User: The site on this target, a CoA-binding protein from Bacteroidota, features a tryptophan on a strand, with loops and helices nearby. The binder is a 66-residue minibinder.

Target sequence: MRTPSGETIVVLGASSKPFRYSYAAVKELAGNGYHVVAIGSTSGMIGDVEIFGSMSPDTKAHTATVYLSPGHQDMYERWLTGGNVKRIIFNPGTENIPLRKKLEEAGVEVIWGCTLVMLSTGGF

Starting binder: GEETEEEREEREAEEIWRLFEKALRENPGKSAVEVFLDVVERVRFENKSGMDLFTGRFYREYLKPQ

This is the structural model for those sequences.
Amino acid sequence: MRTPSGETIVVLGASSKPFRYSYAAVKELAGNGYHVVAIGSTSGMIGDVEIFGSMSPDTKAHTATVYLSPGHQDMYERWLTGGNVKRIIFNPGTENIPLRKKLEEAGVEVIWGCTLVMLSTGGF
Amino acid sequence: GEETEEEREEREAEEIWRLFEKALRENPGKSAVEVFLDVVERVRFENKSGMDLFTGRFYREYLKPQ
Repeated sequence: MRTPSGETIVVLGASSKPFRYSYAAVKELAGNGYHVVAIGSTSGMIGDVEIFGSMSPDTKAHTATVYLSPGHQDMYERWLTGGNVKRIIFNPGTENIPLRKKLEEAGVEVIWGCTLVMLSTGGF
Repeated sequence: GEETEEEREEREAEEIWRLFEKALRENPGKSAVEVFLDVVERVRFENKSGMDLFTGRFYREYLKPQ
């Protein structure tokens, strides 16, 4: 079943550089009617979506999609395993096997995926 | 000389792109999406810094609506 329109999607590792995959992901998610929370180290805008340097601890989402190398994911582990998200998508190059094990133990669905392909093919 | 992180990212993305182009030629019965996913599965655990630029390029050339 596709993710219902209007759900909140967190993008971890968002970039304002148009050639980055995460930039395209934010634009496509917003264009598909999702509420996008973009988190990244570089400030800026992606269309109407602002990139924030940190995430509110109260943030809840349907899905988190990851565009960070494994070494930059540790700071999000507590939020990801804390009952704040139903699903996480690790985009190509972000796969983190130890974190996946912790996420599955916490009841989070984990996908080695590609968010833009999933959106394009109807599988998001 | 000494390669910057950005230069390494670009070089690795080009290496993966060449694998993708070769796979396209070798698998004419597969869609570009199928070939892309096959290449991703082949290389995704090799810790390539070029995967973001590679996947971004695939998006722009094959998926982006125009």

How should I read what follows?

Expert: All structures and outcomes here are computed predictions, with no experimental check. Each variant is made from the reference, the best design so far, and compared with it. Mutations are always in the binder.

User: After the R44T mutation in helix 2, does binding go down?

Expert: Yes, predicted binding drops sharply. R44 lies against the target's W112 and forms a salt bridge with its E95. With threonine, the model cannot place the binder confidently, probably because this short, neutral side chain can do neither job.

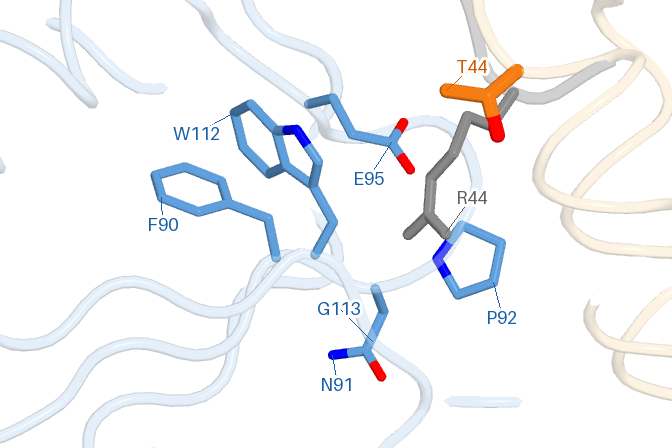
R44T near target E95 and W112, with the old side chain gray, the new one orange and target residues blue. Only one of the repeated predictions is pictured each time, with dashes for its possible hydrogen bonds; the discussion ignores those that don't recur across predictions.

User: Would a variant with L37T and F45Y, both in helix 2, lose grip?

Expert: Yes, its predicted grip loosens. L37 rests on the target's V117, while threonine makes no stable contact. F45 touches target E95, I97 and W112; tyrosine keeps E95 and hydrogen-bonds to W112 but leaves I97. Either loss of nonpolar contact could be responsible.

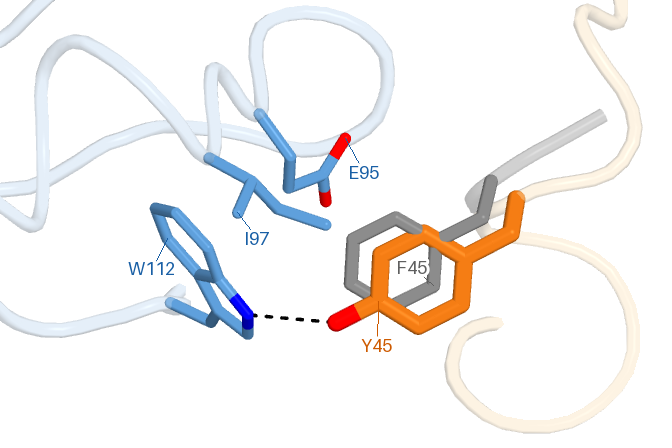
F45Y with target E95, I97 and W112.

User: Would E9D in helix 1 with D52E in helix 3 bind less well than the reference?

Expert: Yes, less well in the prediction. Both original residues form salt bridges with the target's R20. E52 keeps its bridge, but the shorter D9 does not, suggesting that reach matters as well as charge.

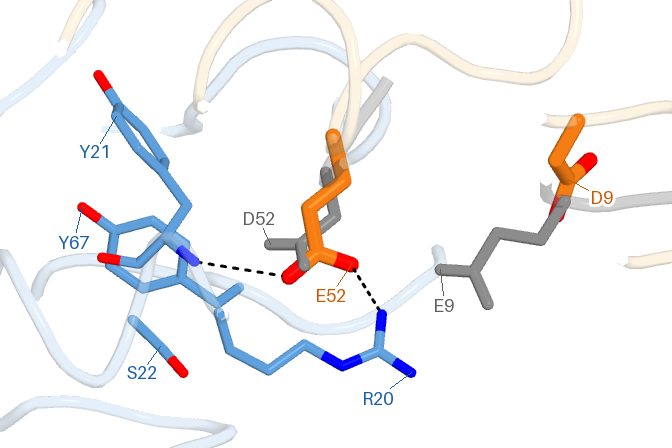
D52E and E9D with target R20 and Y21.

User: Would you keep or drop V40S, in helix 2?

Expert: Drop it; predicted binding suffers badly. V40 sits against the target's P92, and serine leaves no reliable binding arrangement. A small polar group is probably a poor partner for proline's hydrocarbon ring.

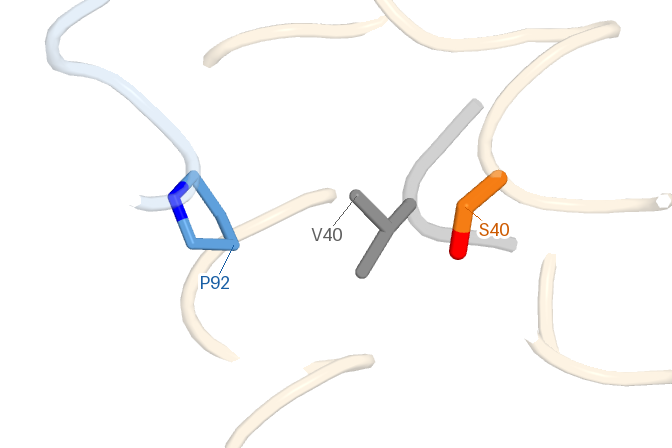
V40S beside target P92.

User: Does binding go down with R44Q plus P65M, in the binder's tail?

Expert: Yes, the model has it going down. Glutamine still touches target E95 but gives up the salt bridge and W112. P65 only grazes target E28, and methionine finds no lasting partner. Position 44 is the likelier cause, though the pair leaves that open.

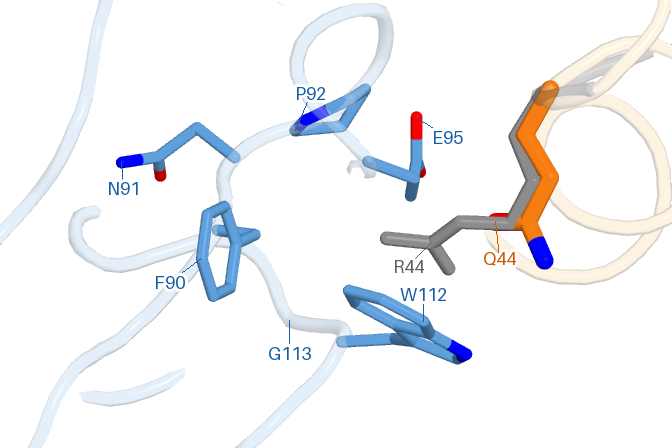
R44Q with target E95 and W112.

User: If the V40A variant were made, would it lose grip?

Expert: Yes, its modelled grip loosens greatly, and the binder has no dependable placement. Alanine is nonpolar, so serine's polarity cannot be the whole story. Valine's bulk seems necessary to reach the target's P92.

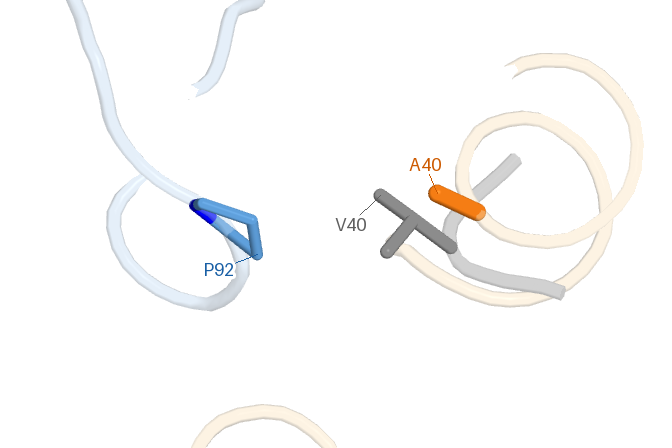
V40A beside target P92.

User: Would F36H with R44K, both in helix 2, bind less well?

Expert: Yes, far less well by prediction. F36 covers the target's C114 and V117, and histidine is smaller and more polar. Lysine keeps R44's charge but lacks its flat guanidinium group. No trustworthy complex emerges, and the two effects cannot be separated.

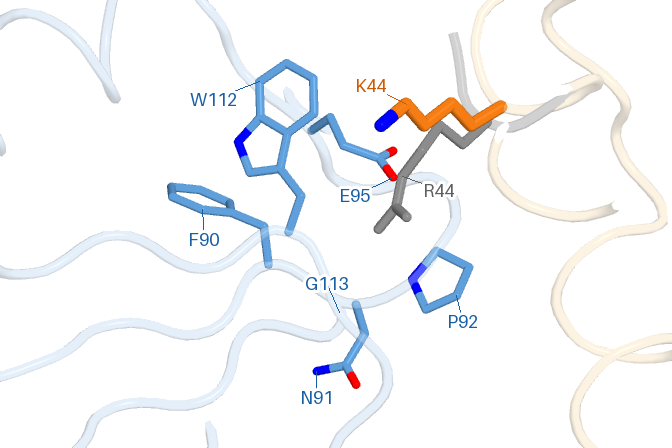
R44K with target E95 and W112.

User: Would you keep or drop L37Q with F45G?

Expert: Drop it; computed binding suffers. Glutamine only brushes the target's V117, where leucine sat firmly. Glycine has no side chain to replace F45 against target E95, I97 and W112. Both mutations remove nonpolar contact, so both may contribute.

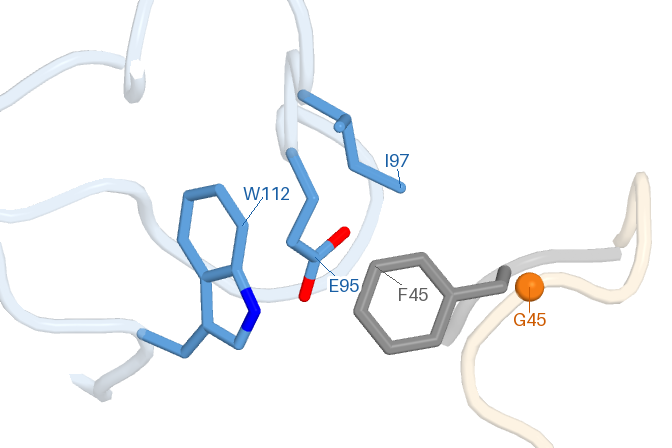
F45G with target E95, I97 and W112.

User: After F36M alone, does binding go down?

Expert: Yes, it is predicted to fall. Methionine loses the target's C114 and hardly reaches V117. Being hydrophobic is apparently not enough here; the broad phenyl ring covers this patch better.

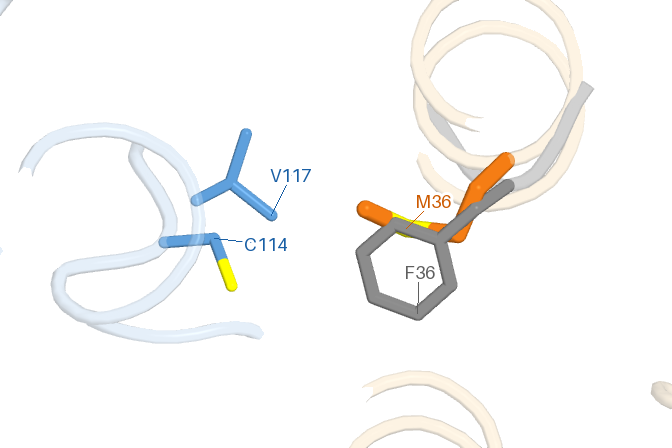
F36M with target C114 and V117.

User: Would F45M with L63V, in helix 3, lose grip?

Expert: Yes, the expected grip is looser. M45 keeps target E95 and I97 but misses W112. L63 lies on target V117 and S120, whereas the shorter valine only skims S120. The cost may come from either position.

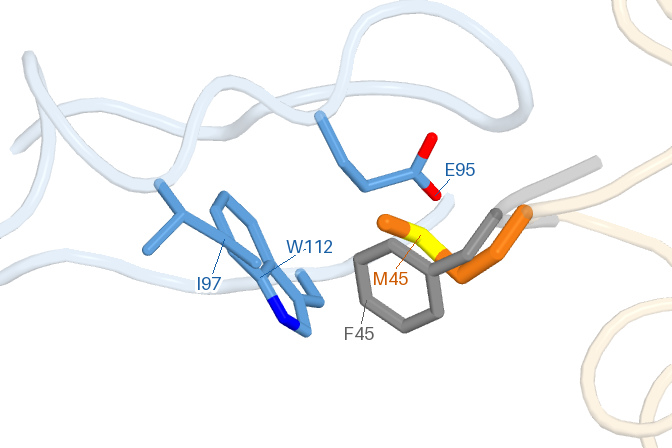
F45M with target E95, I97 and W112.

User: Would G56A, in helix 3, bind less well than the reference?

Expert: No, it is predicted to bind better, and it becomes the reference. Glycine scarcely meets the target's Y21, while alanine's methyl group settles against it. Alanine also favors helices, which may steady this stretch.

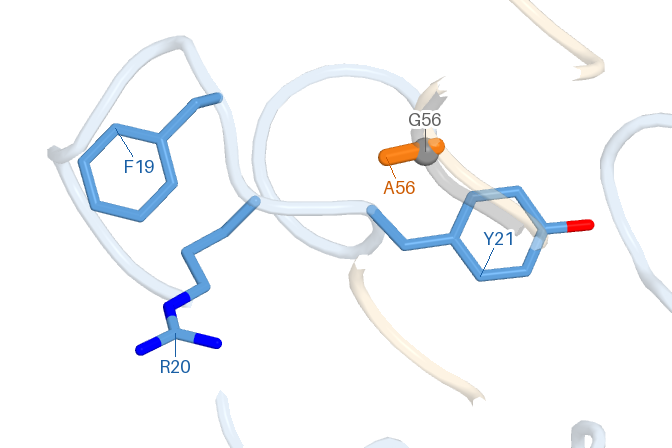
G56A with target F19, R20 and Y21.

User: Would you keep or drop V33A, in helix 2?

Expert: Drop it; modelled binding suffers. Both side chains touch target V117 and T121 only lightly. Elsewhere, though, the binder's R44 loses a hydrogen bond to the backbone of target G113, and its T55 leaves target P92. V33 may help position the helices.

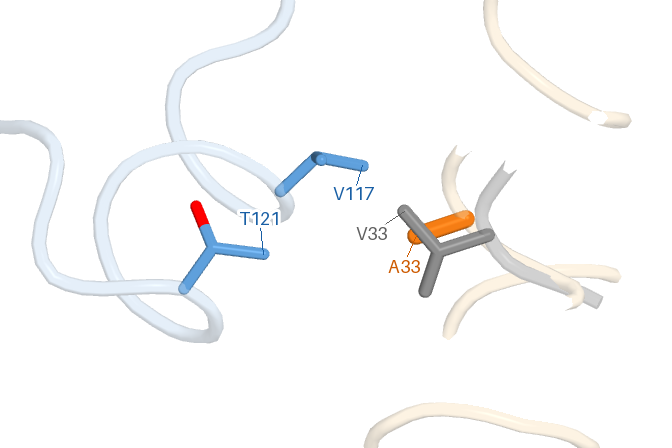
V33A with target V117 and T121.

User: Does binding go down with F45Y plus Y59I, in helix 3?

Expert: Yes, steeply, in the prediction. Y59 lies against target A24, E28 and L116 and hydrogen-bonds to E28; isoleucine retains only L116. Y45 touches target I97 and hydrogen-bonds to W112 but leaves E95. The binder's L37 also loses target V117, and R44 its bonds to the target backbone at F90 and G113. Losing Y59's reach plausibly matters, but it is not isolated.

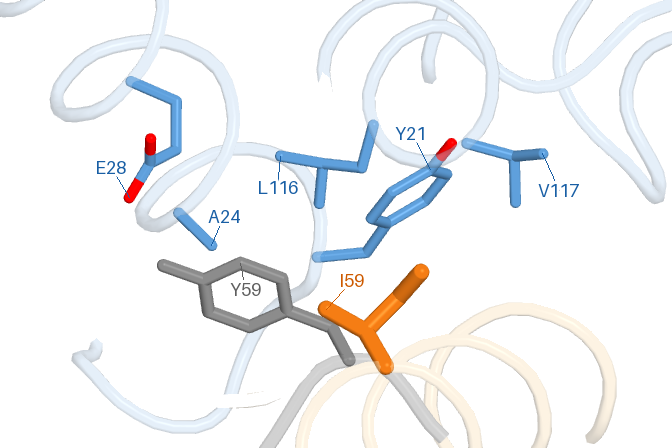
Y59I with target A24, E28 and L116.

User: Would N47L, in the loop between helices 2 and 3, lose grip?

Expert: No, its predicted grip stays about the same, so the reference stands. Neither residue holds a steady contact with the target. The L37 contact and R44's backbone bonds disappear here too, so their loss need not be costly.

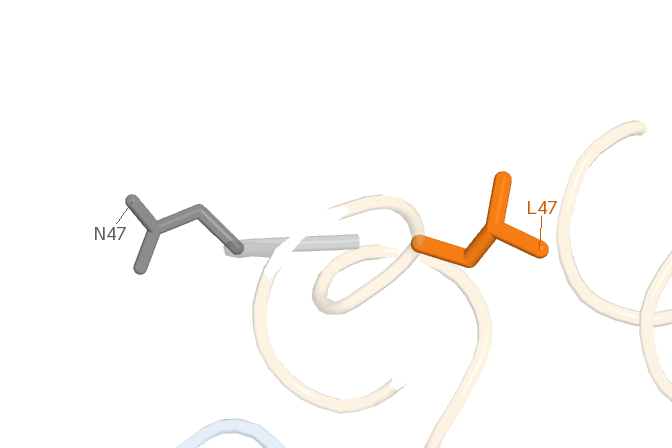
N47L with the old binder overlaid on the new pose, and no target residue near enough to draw.

User: Would T55Y, in helix 3, bind less well?

Expert: Yes, much less well, according to the model. T55 fits against the target's Y21 and P92. Tyrosine keeps Y21, reaches C114 and L116 and hydrogen-bonds to the L116 backbone, but leaves P92. The new contacts do not compensate, perhaps because the ring is too bulky for this spot.

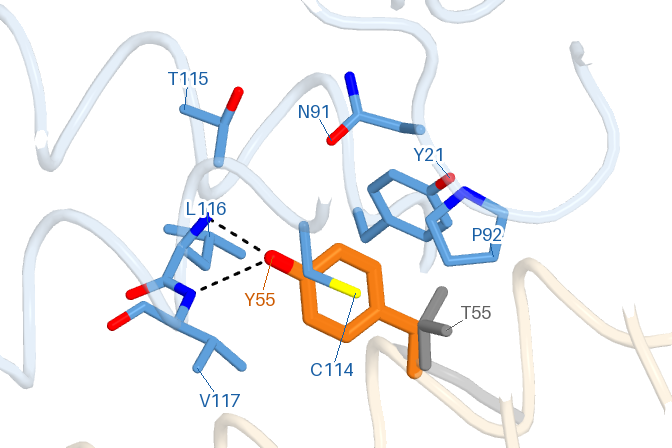
T55Y with target Y21, P92, C114 and L116.

User: Would you keep or drop R44P with Y59F?

Expert: Drop it; predicted binding suffers heavily, with no credible docking. Proline removes arginine's hold on target E95 and W112 and may distort helix 2. Phenylalanine lacks the hydroxyl that bonds to target E28, but this pair cannot show what that alone costs.

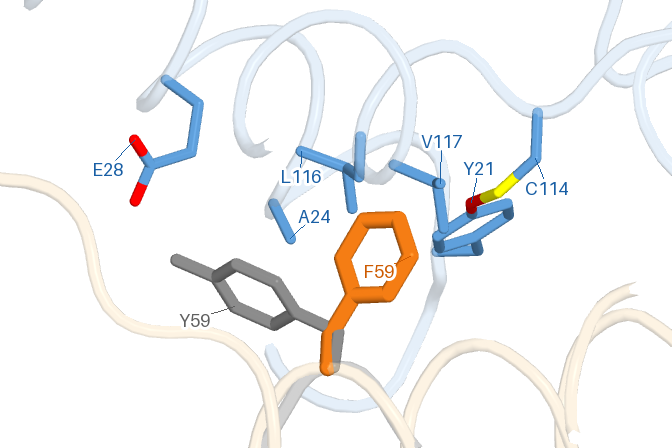
Y59F overlaid on the reference's pose, with target A24, E28 and L116.

User: Does binding go down with K48P and T55V, both in helix 3?

Expert: No, predicted binding goes up, and this is the new reference. K48 has no stable target contact, while proline lightly meets target G93 and may suit the start of the helix. Valine keeps threonine's shape and its contacts with target Y21 and P92, with a methyl replacing the hydroxyl. The binder's D52 also nestles against target R20 and Y21. Either mutation could supply the gain.

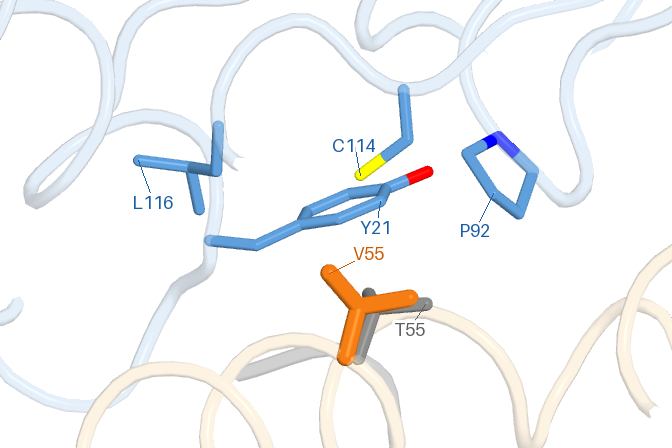
T55V with target Y21 and P92.

User: Would D38E, in helix 2, together with N47L lose grip?

Expert: No, its computed grip tightens, and both mutations carry forward. Neither position steadily touches the target before or after, so contacts do not explain this. N47L changed little alone, which points toward D38E, but that comparison used an earlier reference.

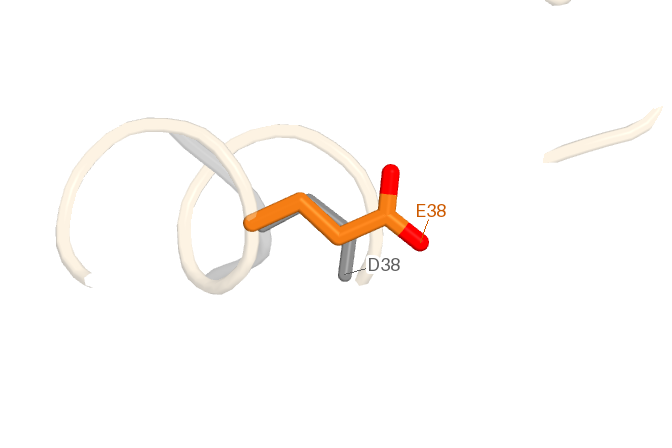
D38E, with no target residue near enough to draw.

User: Would F45G alone bind less well than the reference?

Expert: Yes, far less well in the prediction. F45 here rests on target E95 and I97, and without it the binder's position becomes uncertain. The ring appears to be an anchor, although the earlier variant pairing F45G with L37Q lost less against its own reference.

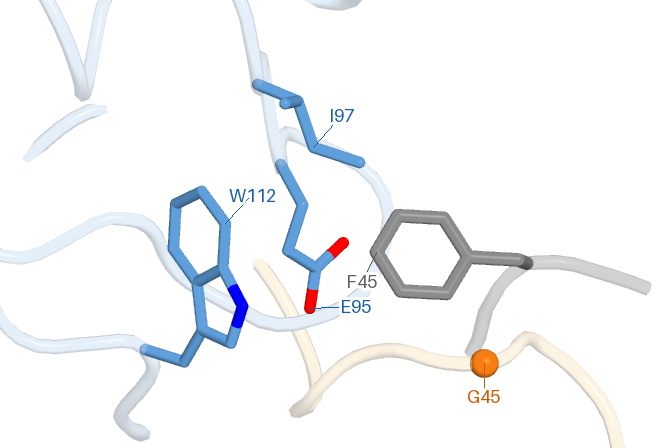
F45G overlaid on the reference's pose, with target E95, I97 and W112.

User: Which design is best overall?

Expert: The one carrying D38E, N47L, K48P, T55V and G56A. It is predicted to bind far better than the start, with a confidently modelled interface.

Final binder: GEETEEEREEREAEEIWRLFEKALRENPGKSAVEVFLEVVERVRFELPSGMDLFVARFYREYLKPQ

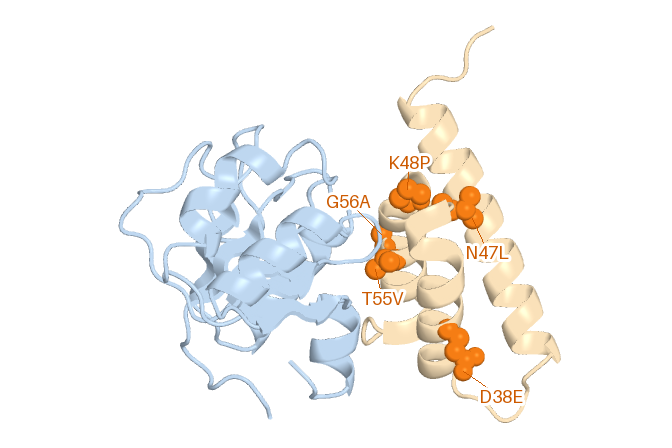
The final complex, with the target pale blue, the binder pale orange and side chains that differ from the start as orange spheres.

User: What does this target want from a binder?

Expert: On helix 2, the predictions favor arginine at 44 for the target's E95 and W112, and valine at 40 against its P92. They favor phenylalanine at 36, over C114 and V117, and at 45, over E95 and I97.

On helix 3, they favor compact nonpolar residues beside the target's Y21: alanine at 56 and valine at 55, the latter introduced with proline at 48. The binder's E9 and D52 pair with target R20, its Y59 spans A24, E28 and L116, and its L37 and L63 cover V117. Support for those residues comes from their contacts and from paired mutations, so it is less direct.

The predictions argue against shrinking V33, V40 or F45, replacing F36 with methionine, giving up R44's length and charge, or putting a large ring at 55. Side chains that match the available space fare better than ones that merely add contacts.